# A nanobody against a Hymenobacter DUF695 protein

A proline, its side chain closed into a ring with its own backbone, sits in a loop of the target, a DUF695 domain-containing protein from Hymenobacter. Every structure and binding effect described here was computed rather than measured.

Target sequence: MKYICKLFLLLLLPLSSCFWGSEFEEKHITGKYYTSGYEHWQQPMSAVYLYFKETDDEVSEALIPEMLEAVGANERNIVLKGFGENHYYIARIVSDADRNTARKNILGPLDKSTFYQKLRQMNGDTALCFTHHYQML

Starting nanobody: QVQLQESGGGLVQAGGSLRLSCAASGTTLSDNTVGWYRQAPGKEREFVATIWSSGITSYADSVKGRFTISRDNAKNTVYLQMNSLKPEDTAVYYCAVDDFRKKQRLYWGQGTQVTVSS

This is the structural model for those sequences.
Amino acid sequence: MKYICKLFLLLLLPLSSCFWGSEFEEKHITGKYYTSGYEHWQQPMSAVYLYFKETDDEVSEALIPEMLEAVGANERNIVLKGFGENHYYIARIVSDADRNTARKNILGPLDKSTFYQKLRQMNGDTALCFTHHYQML
Amino acid sequence: QVQLQESGGGLVQAGGSLRLSCAASGTTLSDNTVGWYRQAPGKEREFVATIWSSGITSYADSVKGRFTISRDNAKNTVYLQMNSLKPEDTAVYYCAVDDFRKKQRLYWGQGTQVTVSS
Repeated sequence: MKYICKLFLLLLLPLSSCFWGSEFEEKHITGKYYTSGYEHWQQPMSAVYLYFKETDDEVSEALIPEMLEAVGANERNIVLKGFGENHYYIARIVSDADRNTARKNILGPLDKSTFYQKLRQMNGDTALCFTHHYQML
Repeated sequence: QVQLQESGGGLVQAGGSLRLSCAASGTTLSDNTVGWYRQAPGKEREFVATIWSSGITSYADSVKGRFTISRDNAKNTVYLQMNSLKPEDTAVYYCAVDDFRKKQRLYWGQGTQVTVSS
């Protein structure tokens, strides 16, 4: 249903229009962790922030006070990159907790070398990596 | 409707200082996450500084110790004090608010030019 309007617009506009499909979307990561931002046709999402929802209907301030350039997750941790050169974060996934607890389990901002050192120590492998990439605008 | 207006940009010599202002209407900056971002010619927009509703602040490494984000709740205004300016700080500076109570969430100002000469 949410793309019915886009289908009608496509009938009236060139098929190669890249500026259509800019919609605010939430994406589930794991547990109570979500990202939100603007979905774009054939482009990365923009203005992406990390959220923790204690309930499905909750609206709240972002867990990290900056937009995300990249995100990855496994069963235990979420890795996050802000747009600053050395703005890396590691969020230990908490279940059955409140947002304050989730925020307190976020390590960062870290510089690049410290981030990859800690990531190696935590996993002993490279399975946890940045899998989603975003743009600022 | 949310409006953000930056001011205070200009031309300054290296080592100088500027104070940017972001005045808001249609949103309460002290209730939300507010940030400064910048975009240099030929580069992507990058994070500079943020202030959470709680007052906690965060800075890009390139500006730590030189830039300070602050706010005046009575004036609904956020500031960026920029000291020890370098030519690499030359950019258009943007204020942004994540108003999580609004459907759109993110709002940007129009930007203000900062030019730091050698």

Numbering runs sequentially along each chain, without an antibody scheme. Each trial altered the parent sequence, the best design up to that point.

## 1. S53→L

S53, in the binder's CDR2, had no assignable partners because the starting complex was uncertain. With S53→L, the binder was expected to bind less tightly. Its placement stayed unresolved, so no contact explained the loss.

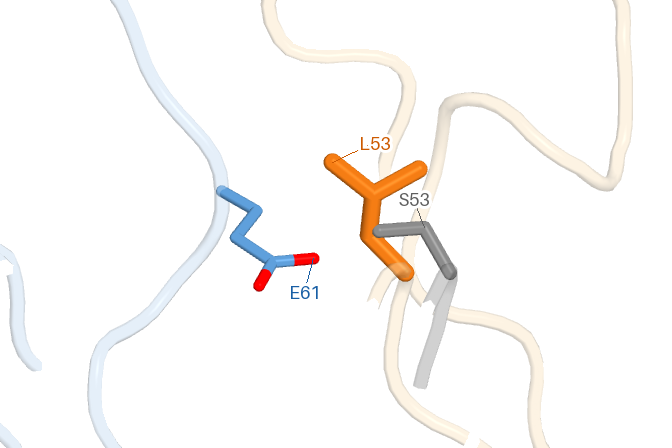
S53→L near target E61, with the old side chain gray, the new one orange and target residues blue. Each close-up shows one of several predicted models, with close polar atoms joined by dashes; the text goes by what most predictions agree on, which may be fewer bonds.

## 2. Y59→I

Binder Y59, also in CDR2, likewise had no reliable contacts. In the prediction, the swap to isoleucine seemed to do little, and it was not kept. The smaller aliphatic side chain found no lasting partner.

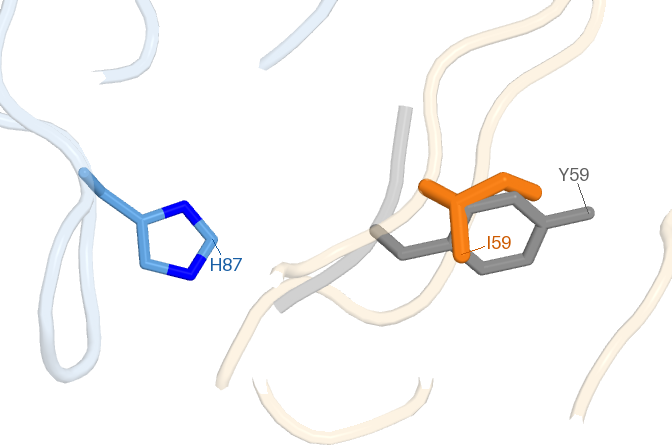
Y59→I near target H87.

## 3. F100→P

Next came F100→P, replacing a CDR3 aromatic ring whose partners were undefined. Predicted binding hardly changed, and phenylalanine stayed. The complex remained too uncertain to interpret.

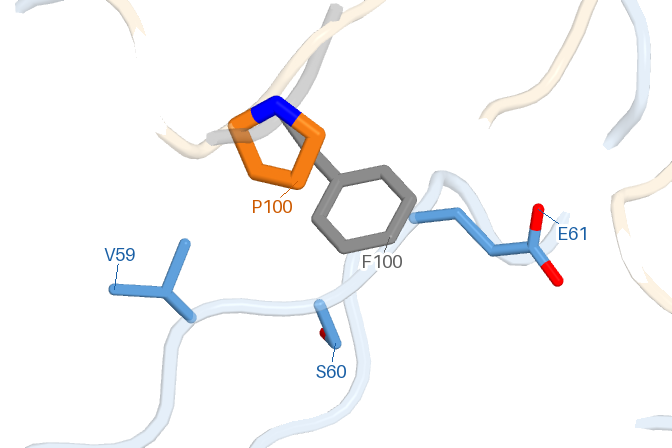
F100→P near target V59, S60 and E61.

## 4. T50→R

Binder T50 in CDR2, also without defined contacts, became a long, positive arginine. The computed takeaway was that binding deteriorated. No dependable arrangement emerged to show why.

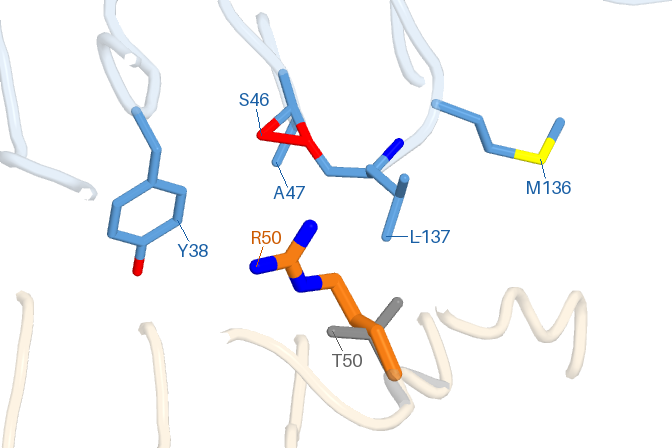
T50→R near target Y38, A47 and M136, with the old binder laid onto the new pose.

## 5. S54→D

CDR2's S54, with no established partner, became aspartate. With this swap adopted, the target was predicted to be held more tightly. D54 formed a salt bridge with R103 on a target helix, and the paired charges probably helped locate the binder. The swap entered the parent sequence.

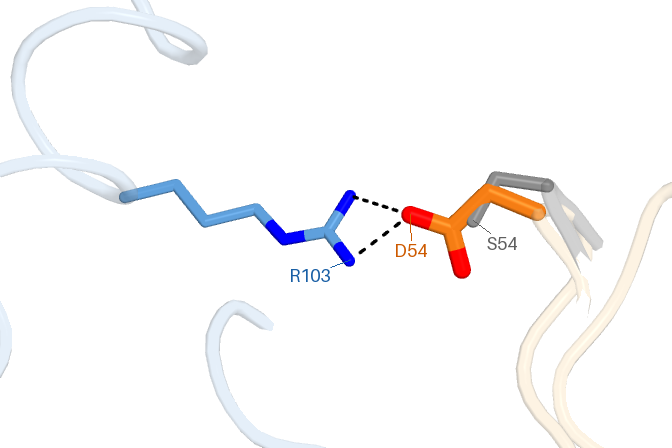
S54→D near target R103.

## 6. W52→Y

CDR2's W52 rested against target L63, I64, P65 and R103. With W52→Y, tighter binding was expected, and the swap was kept. Tyrosine lay against target E61 and P65 and hydrogen-bonded to the backbone of A62 and L63. Satisfying those polar loop groups likely outweighed the loss of ring surface.

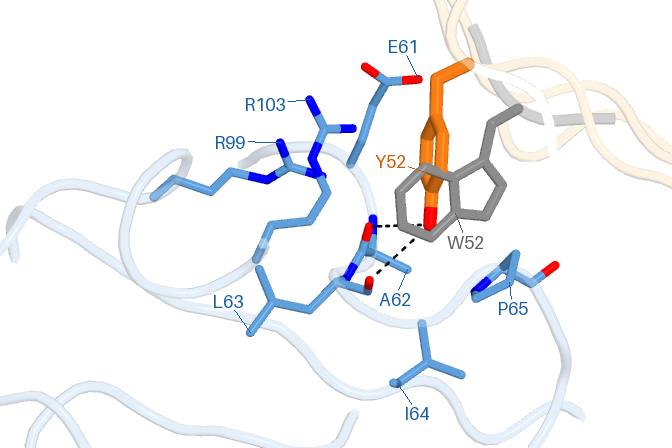
W52→Y near target E61 through P65 and R103.

## 7. D98→R

CDR3's D98 hydrogen-bonded to target Y51. Reversing its charge seemed to do almost nothing to modelled binding, so aspartate stayed. Arginine leaned on target Y49, while binder Q104 lost its bond to target Y38 and binder R105 lost contacts with target F24 and Y51. Gains and losses may have cancelled.

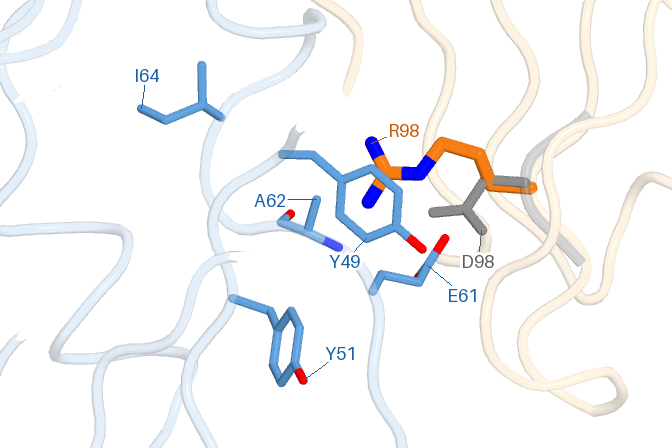
D98→R near target Y49, Y51 and E61.

## 8. T50→V

Turning to T50→V, the binder's threonine now touched target P65 and hydrogen-bonded to its backbone. The swap hurt predicted binding severely. The binder could no longer be placed reliably. Valine resembles threonine in shape but lacks its hydroxyl, suggesting that the hydrogen bond was important.

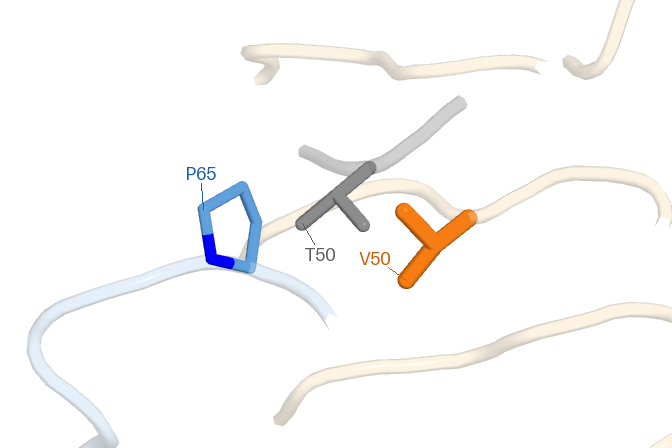
T50→V near target P65.

## 9. Y52→F, F100→V, R105→P and L106→D

Binder Y52 engaged the target's proline loop. In CDR3, F100 covered target V59 through E61, R105 met target F24 and Y51, and L106 met target Y38 and M67. The takeaway for the four swaps was a steep fall in predicted binding. No credible complex remained. Lost packing and hydrogen bonds were plausible causes, but no single swap could be blamed.

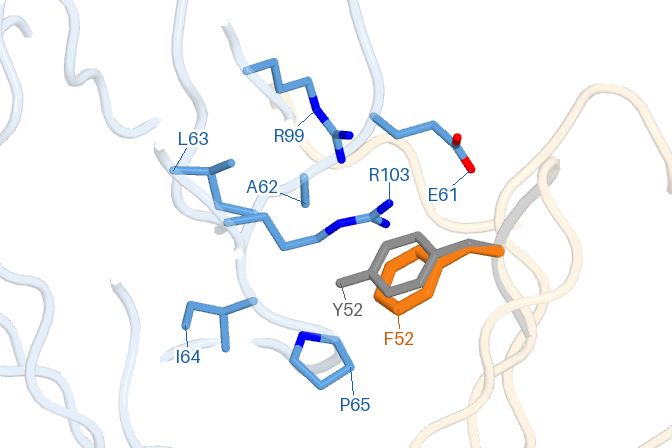
Y52→F near target E61 through P65, with the variant laid onto the earlier pose.

## 10. D98→V

Binder D98, still hydrogen-bonded to target Y51, became valine. On adopting it, the binder was predicted to hold the target far more tightly, and V98 joined the parent sequence.

Valine nestled against target Y49. Framework residues Y37, E44 and E46 gained hydrogen bonds to the target's M67 backbone, G84 backbone and H87, respectively, although other contacts lapsed, including binder Y52's bond to target L63. Arginine had also reached Y49 without benefit, so this aromatic patch probably favored a compact, uncharged neighbor.

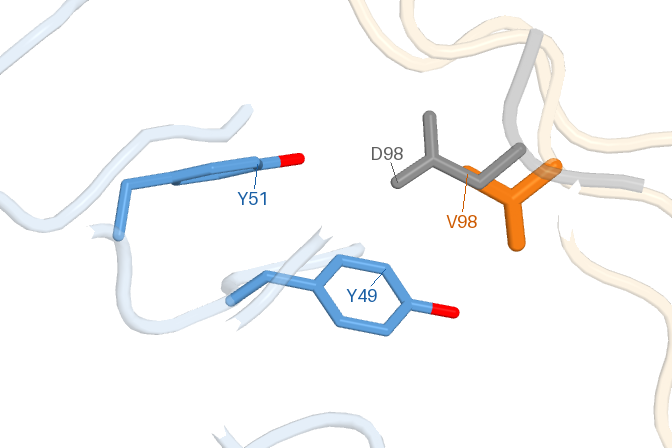
D98→V near target Y49 and Y51.

## 11. Y52→L

Binder Y52 touched target E61 and P65 and bonded to the A62 backbone. With Y52→L, the binder was expected to bind less tightly. Leucine preserved the packing but could not supply the hydrogen bond. That loss, together with lost framework bonds to target M67 and G84, apparently outweighed new contacts elsewhere.

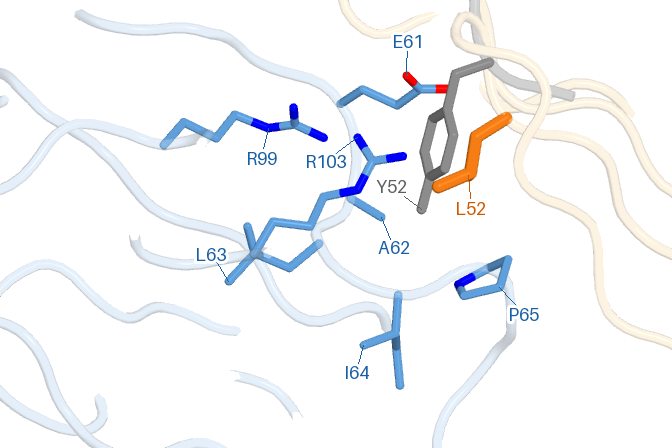
Y52→L near target E61, A62 and P65.

## 12. T50→S

Binder T50 still offered target P65 both packing and a hydrogen bond. In the model, the swap to serine seemed to hurt greatly. Serine retained the bond but lost the packing, and framework bonds to target G84 and H87 disappeared. In this parent sequence, threonine's methyl group appeared to matter alongside its hydroxyl.

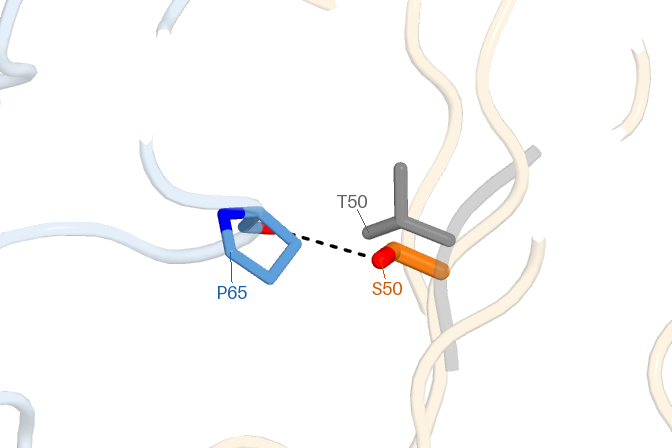
T50→S near target P65.

## 13. Y52→F

Next was Y52→F alone, removing the hydroxyl from the binder residue that bonded to target A62. It weakened predicted binding. The ring still met target E61 and P65, but the A62 bond vanished, as did framework bonds to target G84 and H87. As with leucine, packing alone seemed an incomplete substitute.

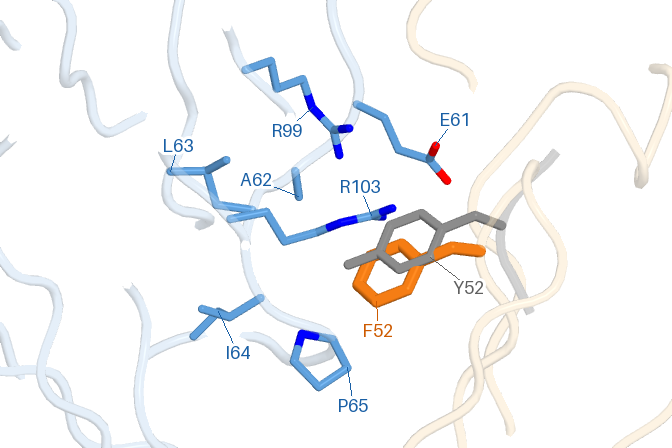
Y52→F near target E61, A62 and P65.

## 14. T50→M, Y52→R, S58→F and F100→W

The binder's T50, Y52 and S58 surrounded target P65, while its F100 lay along target V59 through E61. The computed takeaway was that binding deteriorated sharply. The binder lost any well-defined position. Crowding and removal of the hydroxyl at position 50 may have contributed, though their effects could not be separated.

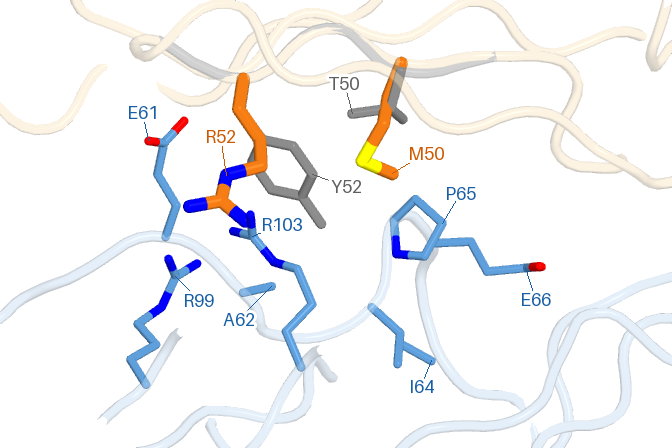
Y52→R and T50→M near target E61, P65 and R103, with the variant laid onto the earlier pose.

## 15. Y52→R

Arginine alone replaced binder Y52, the partner of target E61, A62 and P65. Were it adopted, the model indicated, the target would be held more weakly. The binder shifted, and R52 touched target E61, P65 and R103 while bonding to the L63 backbone instead of A62. Repulsion from the positive R103 and lost framework bonds probably contributed.

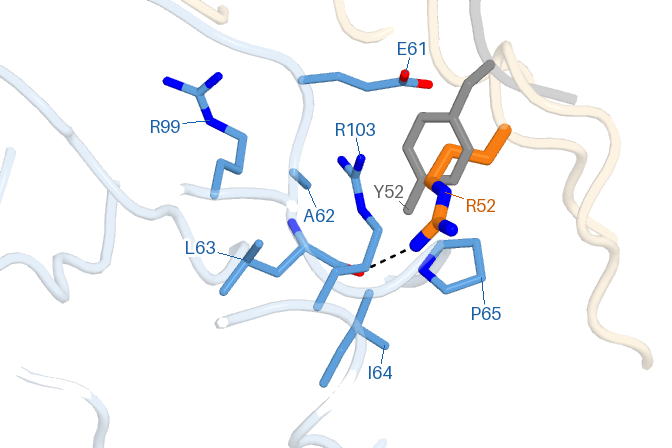
Y52→R near target E61, L63, P65 and R103.

## 16. T33→R

CDR1's T33 hydrogen-bonded to target E61 through both backbone and side chain. With T33→R, far weaker binding was expected. Arginine made a salt bridge with E61, touched target Y49 and bonded to target Y51, but binder T50 lost its bond to target P65. The long side chain likely disturbed a hydrogen-bond arrangement worth more than its new contacts.

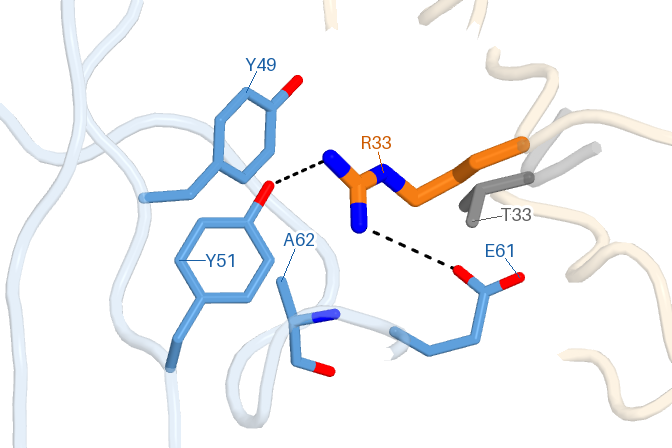
T33→R near target Y49, Y51 and E61.

## 17. T50→S, Y52→L, I56→W and S58→A

In CDR2, T50, Y52 and S58 all met target P65, whereas I56 only grazed target R103. Together, the swaps seemed to help predicted binding, and all four were kept.

The binder shifted, and W56 spread across target I64, P65, Y89, R103 and I106. Binder S50 both touched and hydrogen-bonded to P65, L52 met target E61, I64 and P65, and A58 met target P65 and E66. Binder Y59 and D61 gained bonds to target H87 and E85, while framework bonds to target M67 and G84 lapsed.

T50→S and Y52→L had each been unfavorable alone. Tryptophan's broad surface may have supported an arrangement that accommodated them, but no variant isolated its contribution.

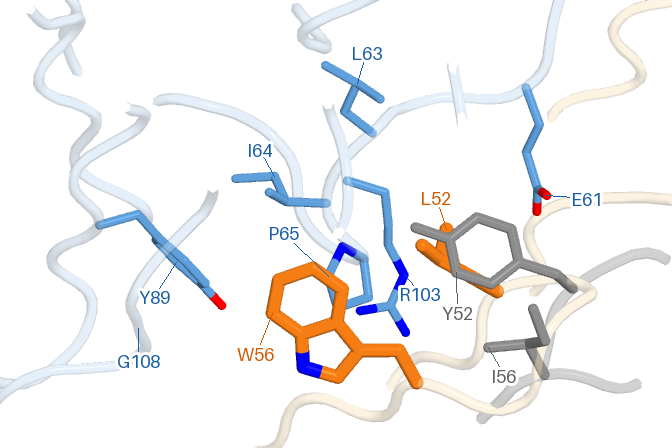
Y52→L and I56→W near target I64, P65, Y89 and R103.

## What the target favored

Trial 17 gave the best design, carrying T50→S, W52→L, S54→D, I56→W, S58→A and D98→V relative to the start. Its interface was confidently modelled and its predicted binding far better than the starting nanobody's.

Final sequence: QVQLQESGGGLVQAGGSLRLSCAASGTTLSDNTVGWYRQAPGKEREFVASILSDGWTAYADSVKGRFTISRDNAKNTVYLQMNSLKPEDTAVYYCAVVDFRKKQRLYWGQGTQVTVSS

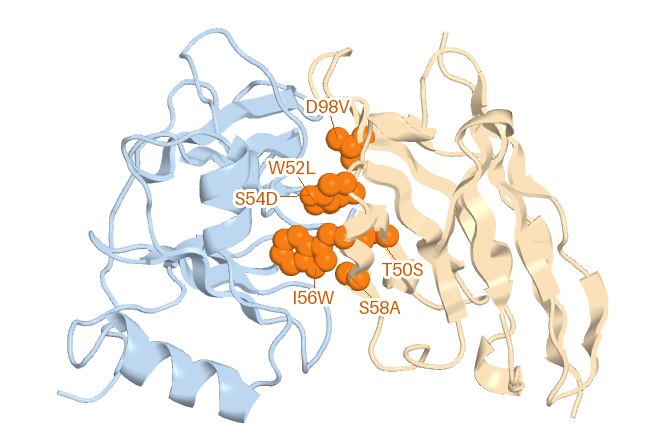
The final complex, with the target pale blue, the binder pale orange and side chains that differ from the start as orange spheres.

The predictions favored a CDR2 wrapped around target P65, with a small hydroxyl-bearing residue at binder position 50 and an acid at 54 facing target R103. Tyrosine at 52 and threonine at 50 prevailed in single swaps, whereas leucine and serine were favored only in combination with W56 and A58.

Elsewhere, the favored design placed a compact hydrophobe at 98 against target Y49 and the small polar T33 and S53 against target E61. In CDR3, aromatic F100 covered target V59 through E61, and polar Q104 bonded to target Y34, S36 and S60. Framework Y37 and D61 widened the interface, although neither they nor Q104 were varied.

The predictions disfavored removing the hydroxyl at 50 and introducing arginine at 33, 50 or 52, even where it gained a salt bridge.